Target: Stage 0 sporulation protein A homolog, MNEKEILIVEDETDLAEMIEKYLEKEGYAVTTIGNGRMAQDYLKEHLPSMLILDLMLPEVDGLEILSQLRRVSTIPVIIISAKESEFDRVLGLKLGADDYITKPFSLKELVVRVETLFRRIQYETEIKEKKPRIIGSLSLNPLSREIRRNGLNIELTAKEFDLFLFFMEHPKQVFSKDHLYEQVWGFDQYGDTNTVAVHVQKLREKLGDDSHITTVRGVGYRFDGEIR

Starting binder design: MDIELELLIAIRKLRKAVRRYKKDRDDDDDDDRRDRRDTRRRVRRLMRKAFQLFQQRIRSRDRDDEDDDEFLRMIFDSLQAYIAMFLR

Every structure and every outcome below was computed rather than measured, so whether any of these designs really binds is unknown.

## Round 1: D67S/E70K

This round changed two neighbours on the binder's helix 3, D67S and E70K, in the starting design, which was the first parent (the best design so far). The modelled interface deteriorated, so the parent stayed.

In the parent, D67 packed against the target's K177 and A197, formed a salt bridge with K177 and hydrogen-bonded to Y221. E70 made a second salt bridge with K177. S67 kept only a hydrogen bond to K177, and K70 found no steady partner. The likely reason is charge: two acids facing a lysine were lost, and one became a lysine itself. Contacts thinned elsewhere too, including L8 on F87 and R12 on L91.

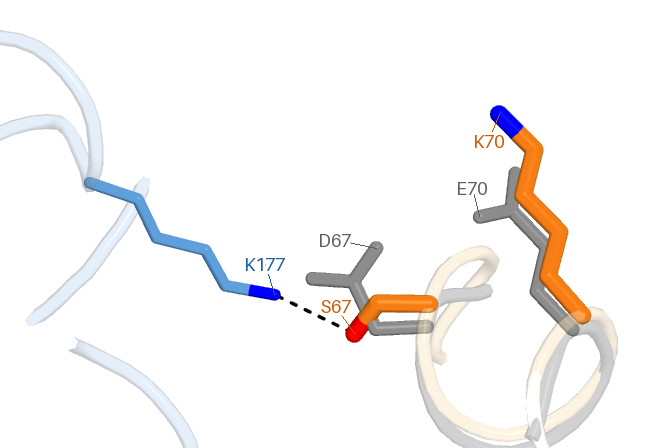
D67S/E70K near the target's K177, with the old side chains in gray, the new ones in orange and the target's residue in blue. In every panel, a dashed line is a polar contact in that particular model; the text goes by what most predictions agree on, which may be fewer bonds.

## Round 2: K16R

A single mutation on helix 1, K16R, swapped one positive side chain for another. By the model, the variant was less likely to bind, and the parent was kept.

K16 had formed a salt bridge with the target's D61. R16 carries the same charge but held no steady contact, so charge alone cannot explain the result; arginine's larger size may have played a part. Over on helix 3, I75 picked up packing on F87, while F71 lost its packing on A197, V198 and Q201. Why a change on helix 1 should come with that loss is not clear from the contacts.

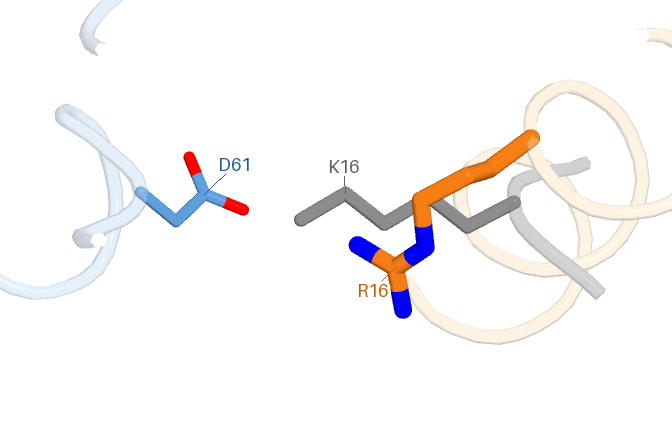
K16R beside the target's D61.

## Round 3: L5Y/I11M

Two hydrophobic positions on helix 1 changed together, L5Y and I11M. The pair was expected to reduce affinity, and neither mutation was carried forward.

Locally, little seemed wrong. L5 had packed on the target's L95, and Y5 packed on both L91 and L95. I11 had packed on F87, and so did M11. The losses were elsewhere: R12 gave up L91 for D88, D65 lost its salt bridge with R204, and D67 no longer packed on K177. These may have outweighed the gain at position 5, but the round cannot say which mutation was responsible.

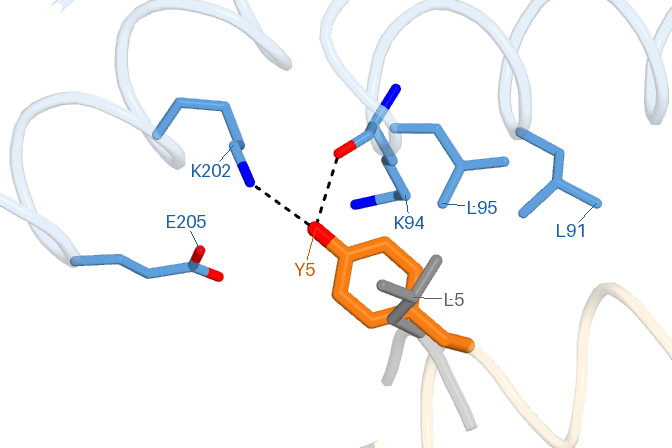
L5Y with the target's L91, K94, L95, K202 and E205.

## Round 4: D2Y

D2Y altered the loop just ahead of helix 1. The modelled interface became worse with this mutation alone, and the parent remained in place.

D2 had a mixed position: a salt bridge with the target's K94, but also a like charge close by in E205. Y2 removed both the attraction and the repulsion, and made no steady contact of its own. A plausible reading is that a large aromatic side chain gains little where it has nothing to pack against. On helix 3, D67 moved its packing from K177 and A197 to Y221, and F71 gave up A197 for K94.

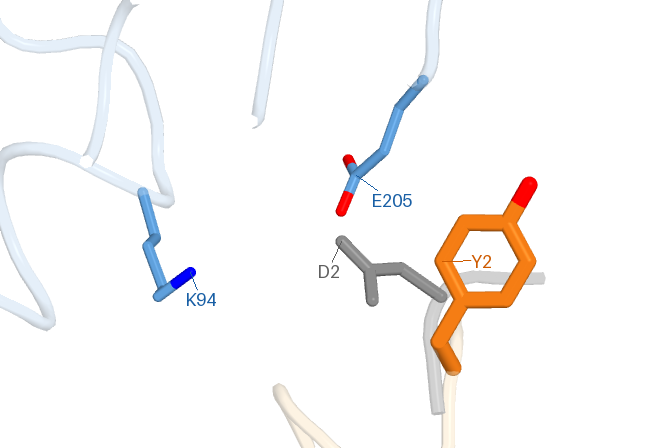
D2Y near the target's K94 and E205.

## Round 5: E66Q/D67F

The next pair returned to helix 3, with E66Q beside D67F. Computed binding got worse, and the parent was unchanged.

Q66 did what E66 had done, packing on the target's R217 and hydrogen-bonding to the backbone of G218. Position 67 changed character. D67's salt bridge with K177 and hydrogen bond to Y221 disappeared, and F67 packed instead on A197, V198 and Q201. Those are the same three residues that F71 lost in this round, so the new aromatic ring seems to have replaced existing packing rather than added to it, at the cost of the polar contacts.

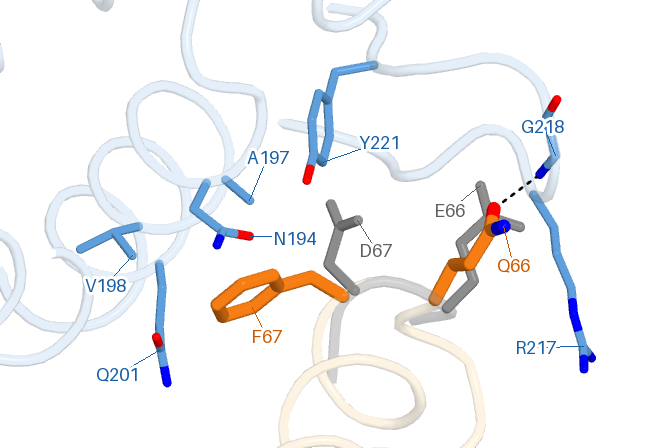
D67F/E66Q with the target's N194, A197, V198, Q201, R217, G218 and Y221.

## Round 6: E4N/L8E

Here E4N and L8E were made one turn apart on helix 1. The predicted result was far worse, a large drop, and the parent stood.

In the parent, E4 packed on the target's K94, paired with it in a salt bridge and hydrogen-bonded to Q201. L8 packed on F87, L91 and K94. The model did not place the variant reliably enough for its new contacts to be read. One probable cause is L8E, which puts a charged side chain where a hydrophobic one had met F87 and L91. Since E4N also removed a charge that faced K94, the blame cannot be divided with certainty.

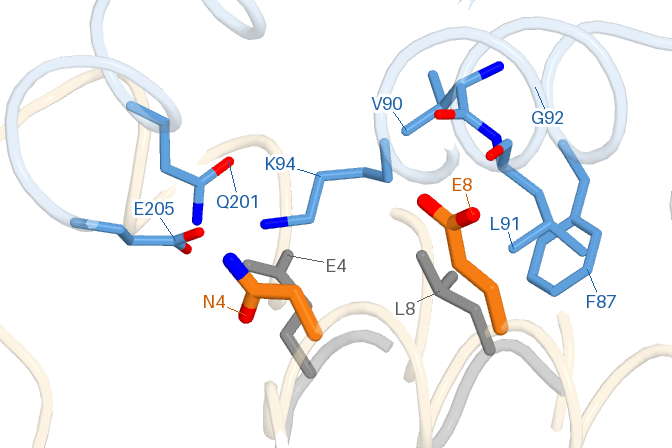
L8E/E4N laid onto the earlier design's pose, with the target's F87, V90, L91, G92, K94, Q201 and E205.

## Round 7: R15F/D67Q

One mutation fell on each helix: R15F on helix 1 and D67Q on helix 3. The model rated the variant less likely to bind, so the parent carried on.

R15 had formed a salt bridge with the target's D88, and D67 had paired with K177 while hydrogen-bonding to Y221. Again the predicted pose was too uncertain to show what F15 and Q67 did. Both mutations replaced a charged residue that faced its opposite with a neutral one, which may be why the prediction suffered, though the two effects cannot be separated.

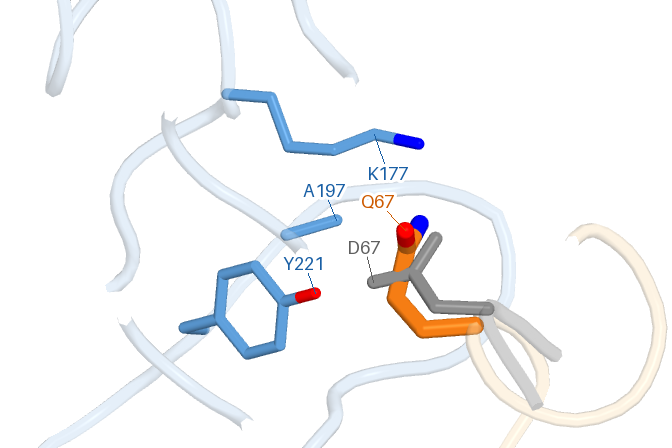
D67Q near the target's K177, A197 and Y221.

## Round 8: D67L

D67L was tested by itself. The modelled interface deteriorated once more, and D67 stayed in the parent.

With no other mutation present, this result belongs to position 67. The variant's contacts could not be read with confidence, but what D67 had offered is known: packing on K177 and A197, a salt bridge with K177 and a hydrogen bond to Y221. Leucine's side chain is hydrophobic and uncharged, so it can supply neither of the last two. That is the likeliest explanation, and it agrees with the earlier results for serine, phenylalanine and glutamine here.

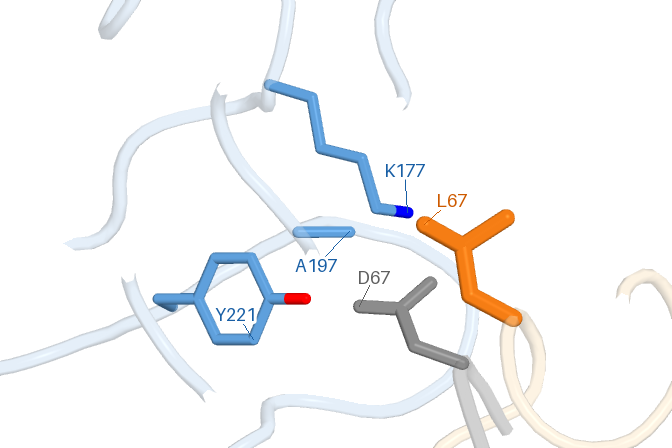
D67L near the target's K177, A197 and Y221.

## Round 9: I11M/D65Q

I11M came back, this time with D65Q in the loop before helix 3. The pair was predicted to weaken binding, and the parent did not change.

D65 had formed a salt bridge with the target's R204. Q65, which has no charge to offer an arginine, only brushed R217. M11 still packed on F87. Around them the contacts were reshuffled: R12 hydrogen-bonded to the backbone of L55 and R15 packed on F87, but L8 lost F87 and R12 lost L91. The missing salt bridge may have contributed, yet I11M has now been present in two weaker variants without ever being tested alone.

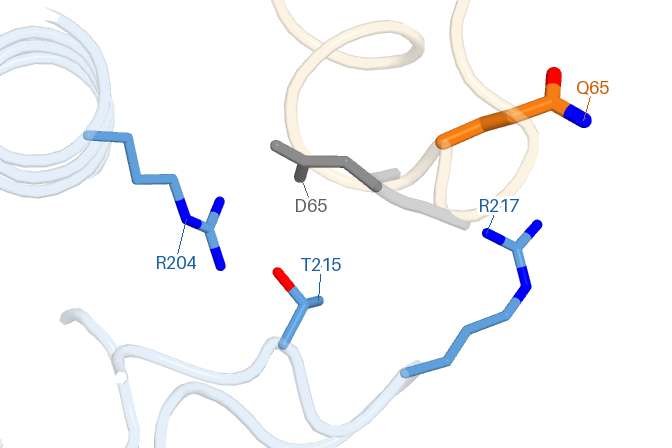
D65Q with the target's R204, T215 and R217.

## Round 10: E70Q/M74L

Two more helix 3 positions changed, E70Q and M74L. This time the modelled interface improved, and the double mutant became the new parent.

E70's salt bridge with the target's K177 shrank to a light touch from Q70. M74 had packed on E86, F87 and V90, and L74 packed on the same three. The listed contacts therefore show a loss and no gain, and do not explain the improvement. At most, they suggest that the salt bridge from position 70 was dispensable while D67 still faced K177, and that leucine suits the hydrophobic spot by F87 and V90.

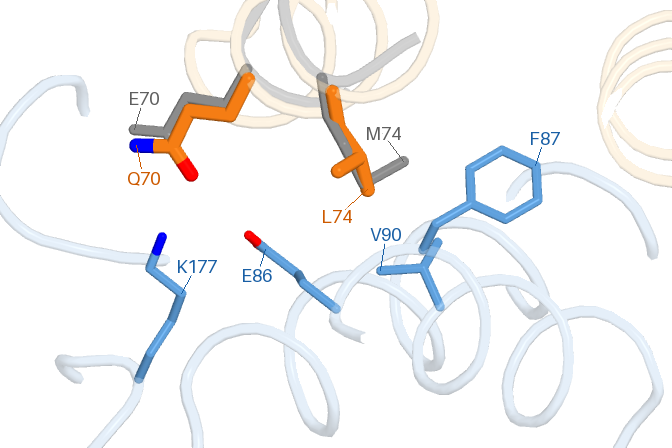
M74L/E70Q with the target's E86, F87, V90 and K177.

## Round 11: D2S

The loop position from round 4 was changed again, now as D2S. The mutation was expected to enhance affinity, and S2 was carried forward in the new parent.

D2 still had its salt bridge with the target's K94, but it also packed against E205, another acid. S2 lost the salt bridge and made only slight contact with E205. Relief from the clash of like charges is a reasonable explanation, though not a complete one, because Y2 had removed the same charge and done worse. Size probably matters as well: serine is small, and tyrosine is not.

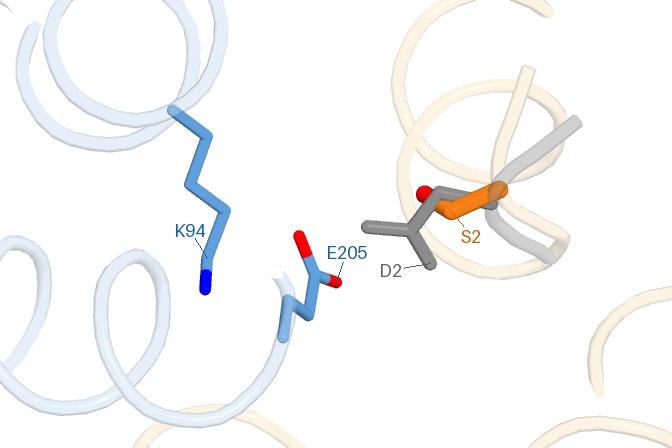
D2S near the target's K94 and E205.

## Round 12: I11A/E66Y

I11A on helix 1 was joined by E66Y on helix 3. By the model, the result was less likely to bind, and the parent kept both original residues.

A11 still packed on the target's F87, but alanine is smaller than isoleucine and has less surface to offer. E66 had packed on R217 and hydrogen-bonded to the backbone of G218, whereas Y66 held nothing steadily. The loss at position 66 is the clearer of the two, and probably counted, but the round does not isolate it.

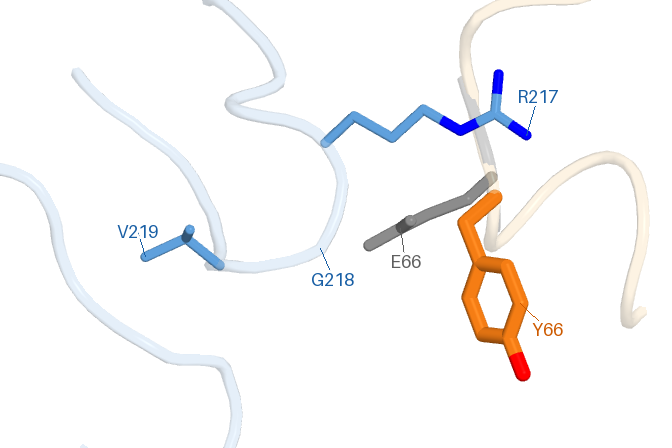
E66Y with the target's R217, G218 and V219.

## Round 13: R12Y/K16R

Both mutations lay on helix 1: R12Y, and K16R for a second time. The prediction came out about level with the parent, which was retained.

R12 had formed salt bridges with the target's D61 and D88 and packed on L63 and L91. Y12 gave those up for a hydrogen bond to D61 and packing on D61, L63, F87 and L91. K16 had no steady contact in this parent, while R16 formed a salt bridge with E64. L8 also reached V90. Against these gains, E4 lost both its packing on K94 and its salt bridge there, and D67 stopped packing on K177. Gains and losses may simply have cancelled out.

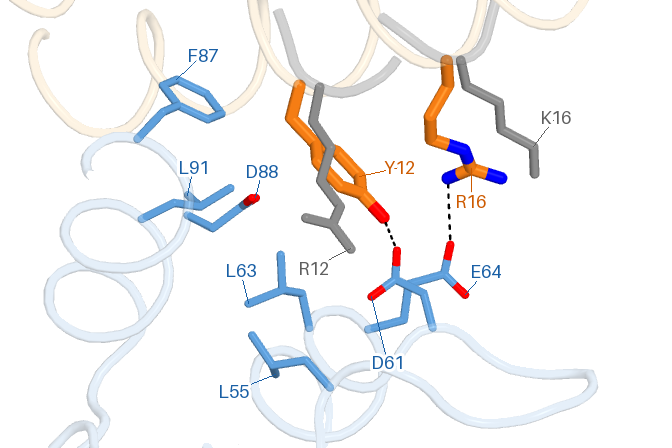
R12Y/K16R with the target's L55, D61, L63, E64, F87, D88 and L91.

## Round 14: S78E

S78E tested a position further along helix 3. Nothing much moved: the modelled interface was about as good as before, and the parent kept S78.

S78 packed on the target's F87, and so did E78. The glutamate gained no salt bridge or hydrogen bond, so its added charge seems to have had no partner to reward it. That fits a result with no clear change.

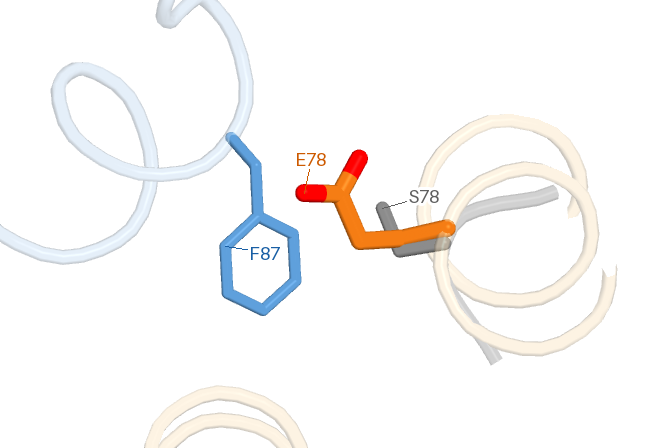
S78E beside the target's F87.

## Round 15: L8M/R12Y

R12Y returned, now with L8M one turn before it on helix 1. The modelled interface improved, and the pair passed into the new parent.

M8 kept L8's packing on the target's F87, L91 and K94 and added V90. Y12 again exchanged salt bridges with D61 and D88 for a hydrogen bond to D61 and packing on D61, L63 and L91. Elsewhere D64 gained a salt bridge with R217, while E4 lost its contacts with K94 and D65 its salt bridge with R204. Methionine's extra hydrophobic contact may have helped. R12Y had only matched its parent when paired with K16R, but neither mutation was tested alone.

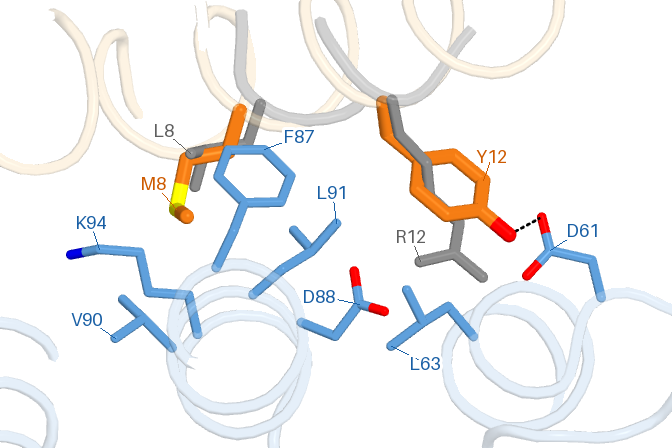
R12Y/L8M with the target's D61, L63, F87, D88, V90, L91 and K94.

## Round 16: R15N/L74Y

The last pair was R15N on helix 1 and L74Y on helix 3. The model judged it far worse, and the parent was kept.

R15's salt bridge with the target's D88 vanished, and N15 made no steady contact. L74 had packed on E86, F87 and V90. Y74 kept the first two, lost V90, and hydrogen-bonded to the backbone of F87. New contacts elsewhere, such as a salt bridge between E4 and K94, did not rescue the prediction. A lost charge pair and a bulkier, more polar side chain in a hydrophobic spot could each have done harm; their shares are unknown.

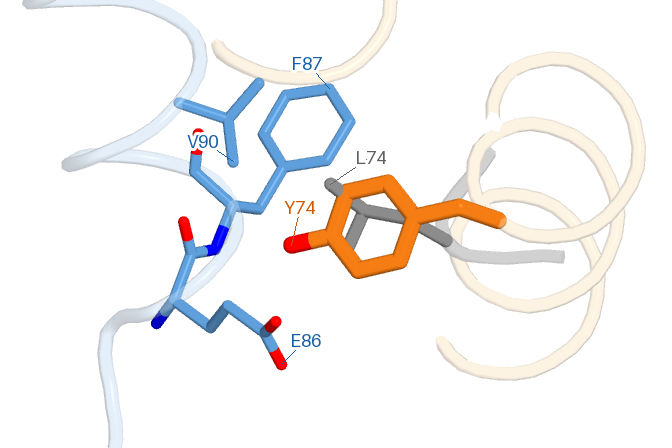
L74Y with the target's E86, F87 and V90.

## The best design

The best design was the parent from round 15, carrying D2S, L8M, R12Y, E70Q and M74L. It was predicted to be far better than the starting design.

Final binder design: MSIELELMIAIYKLRKAVRRYKKDRDDDDDDDRRDRRDTRRRVRRLMRKAFQLFQQRIRSRDRDDEDDDQFLRLIFDSLQAYIAMFLR

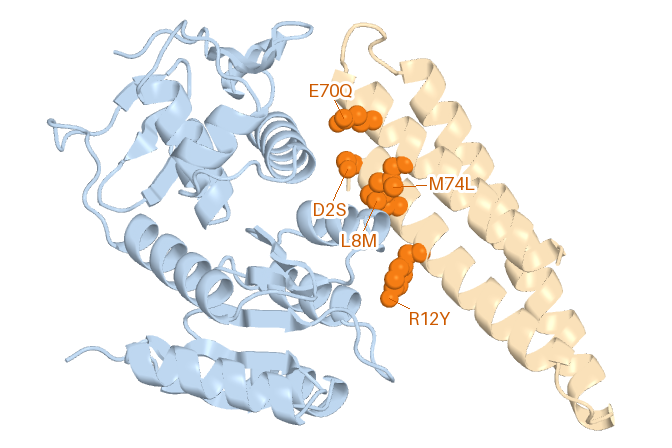
The whole final complex, with the target in pale blue, the binder in pale orange and the side chains that differ from the start as orange spheres.

## What this target wants from a binder

The predictions favor a hydrophobic core around the target's F87, V90 and L91, met by binder positions 8, 11 and 74. Methionine at 8 and leucine at 74 appeared in improved designs, though always with a partner mutation. Glutamate at 8 and tyrosine at 74 appeared in the two largest drops, also with partners, so charge or extra bulk there looks risky. Isoleucine is the cautious choice at 11, since neither methionine nor alanine featured in a better design.

Around that core, charge should match charge. Position 67 gives the firmest lesson: keep aspartate facing K177 and Y221. All four replacements did worse, one of them alone. Arginine at 15, facing D88, also looks worth keeping, although it was never tested by itself. Lysine at 16 is the safer choice near D61, as arginine did worse alone and only broke even beside Y12. At 12, tyrosine appears to be a good partner for D61, L63 and L91.

Not every salt bridge needs saving. The final design does without those from positions 2 and 70. At position 2, near E205, a small neutral serine is favored over both an acid and a bulky aromatic. At 66, glutamate's hydrogen bond to the backbone of G218 seems worth preserving, and tyrosine did not replace it.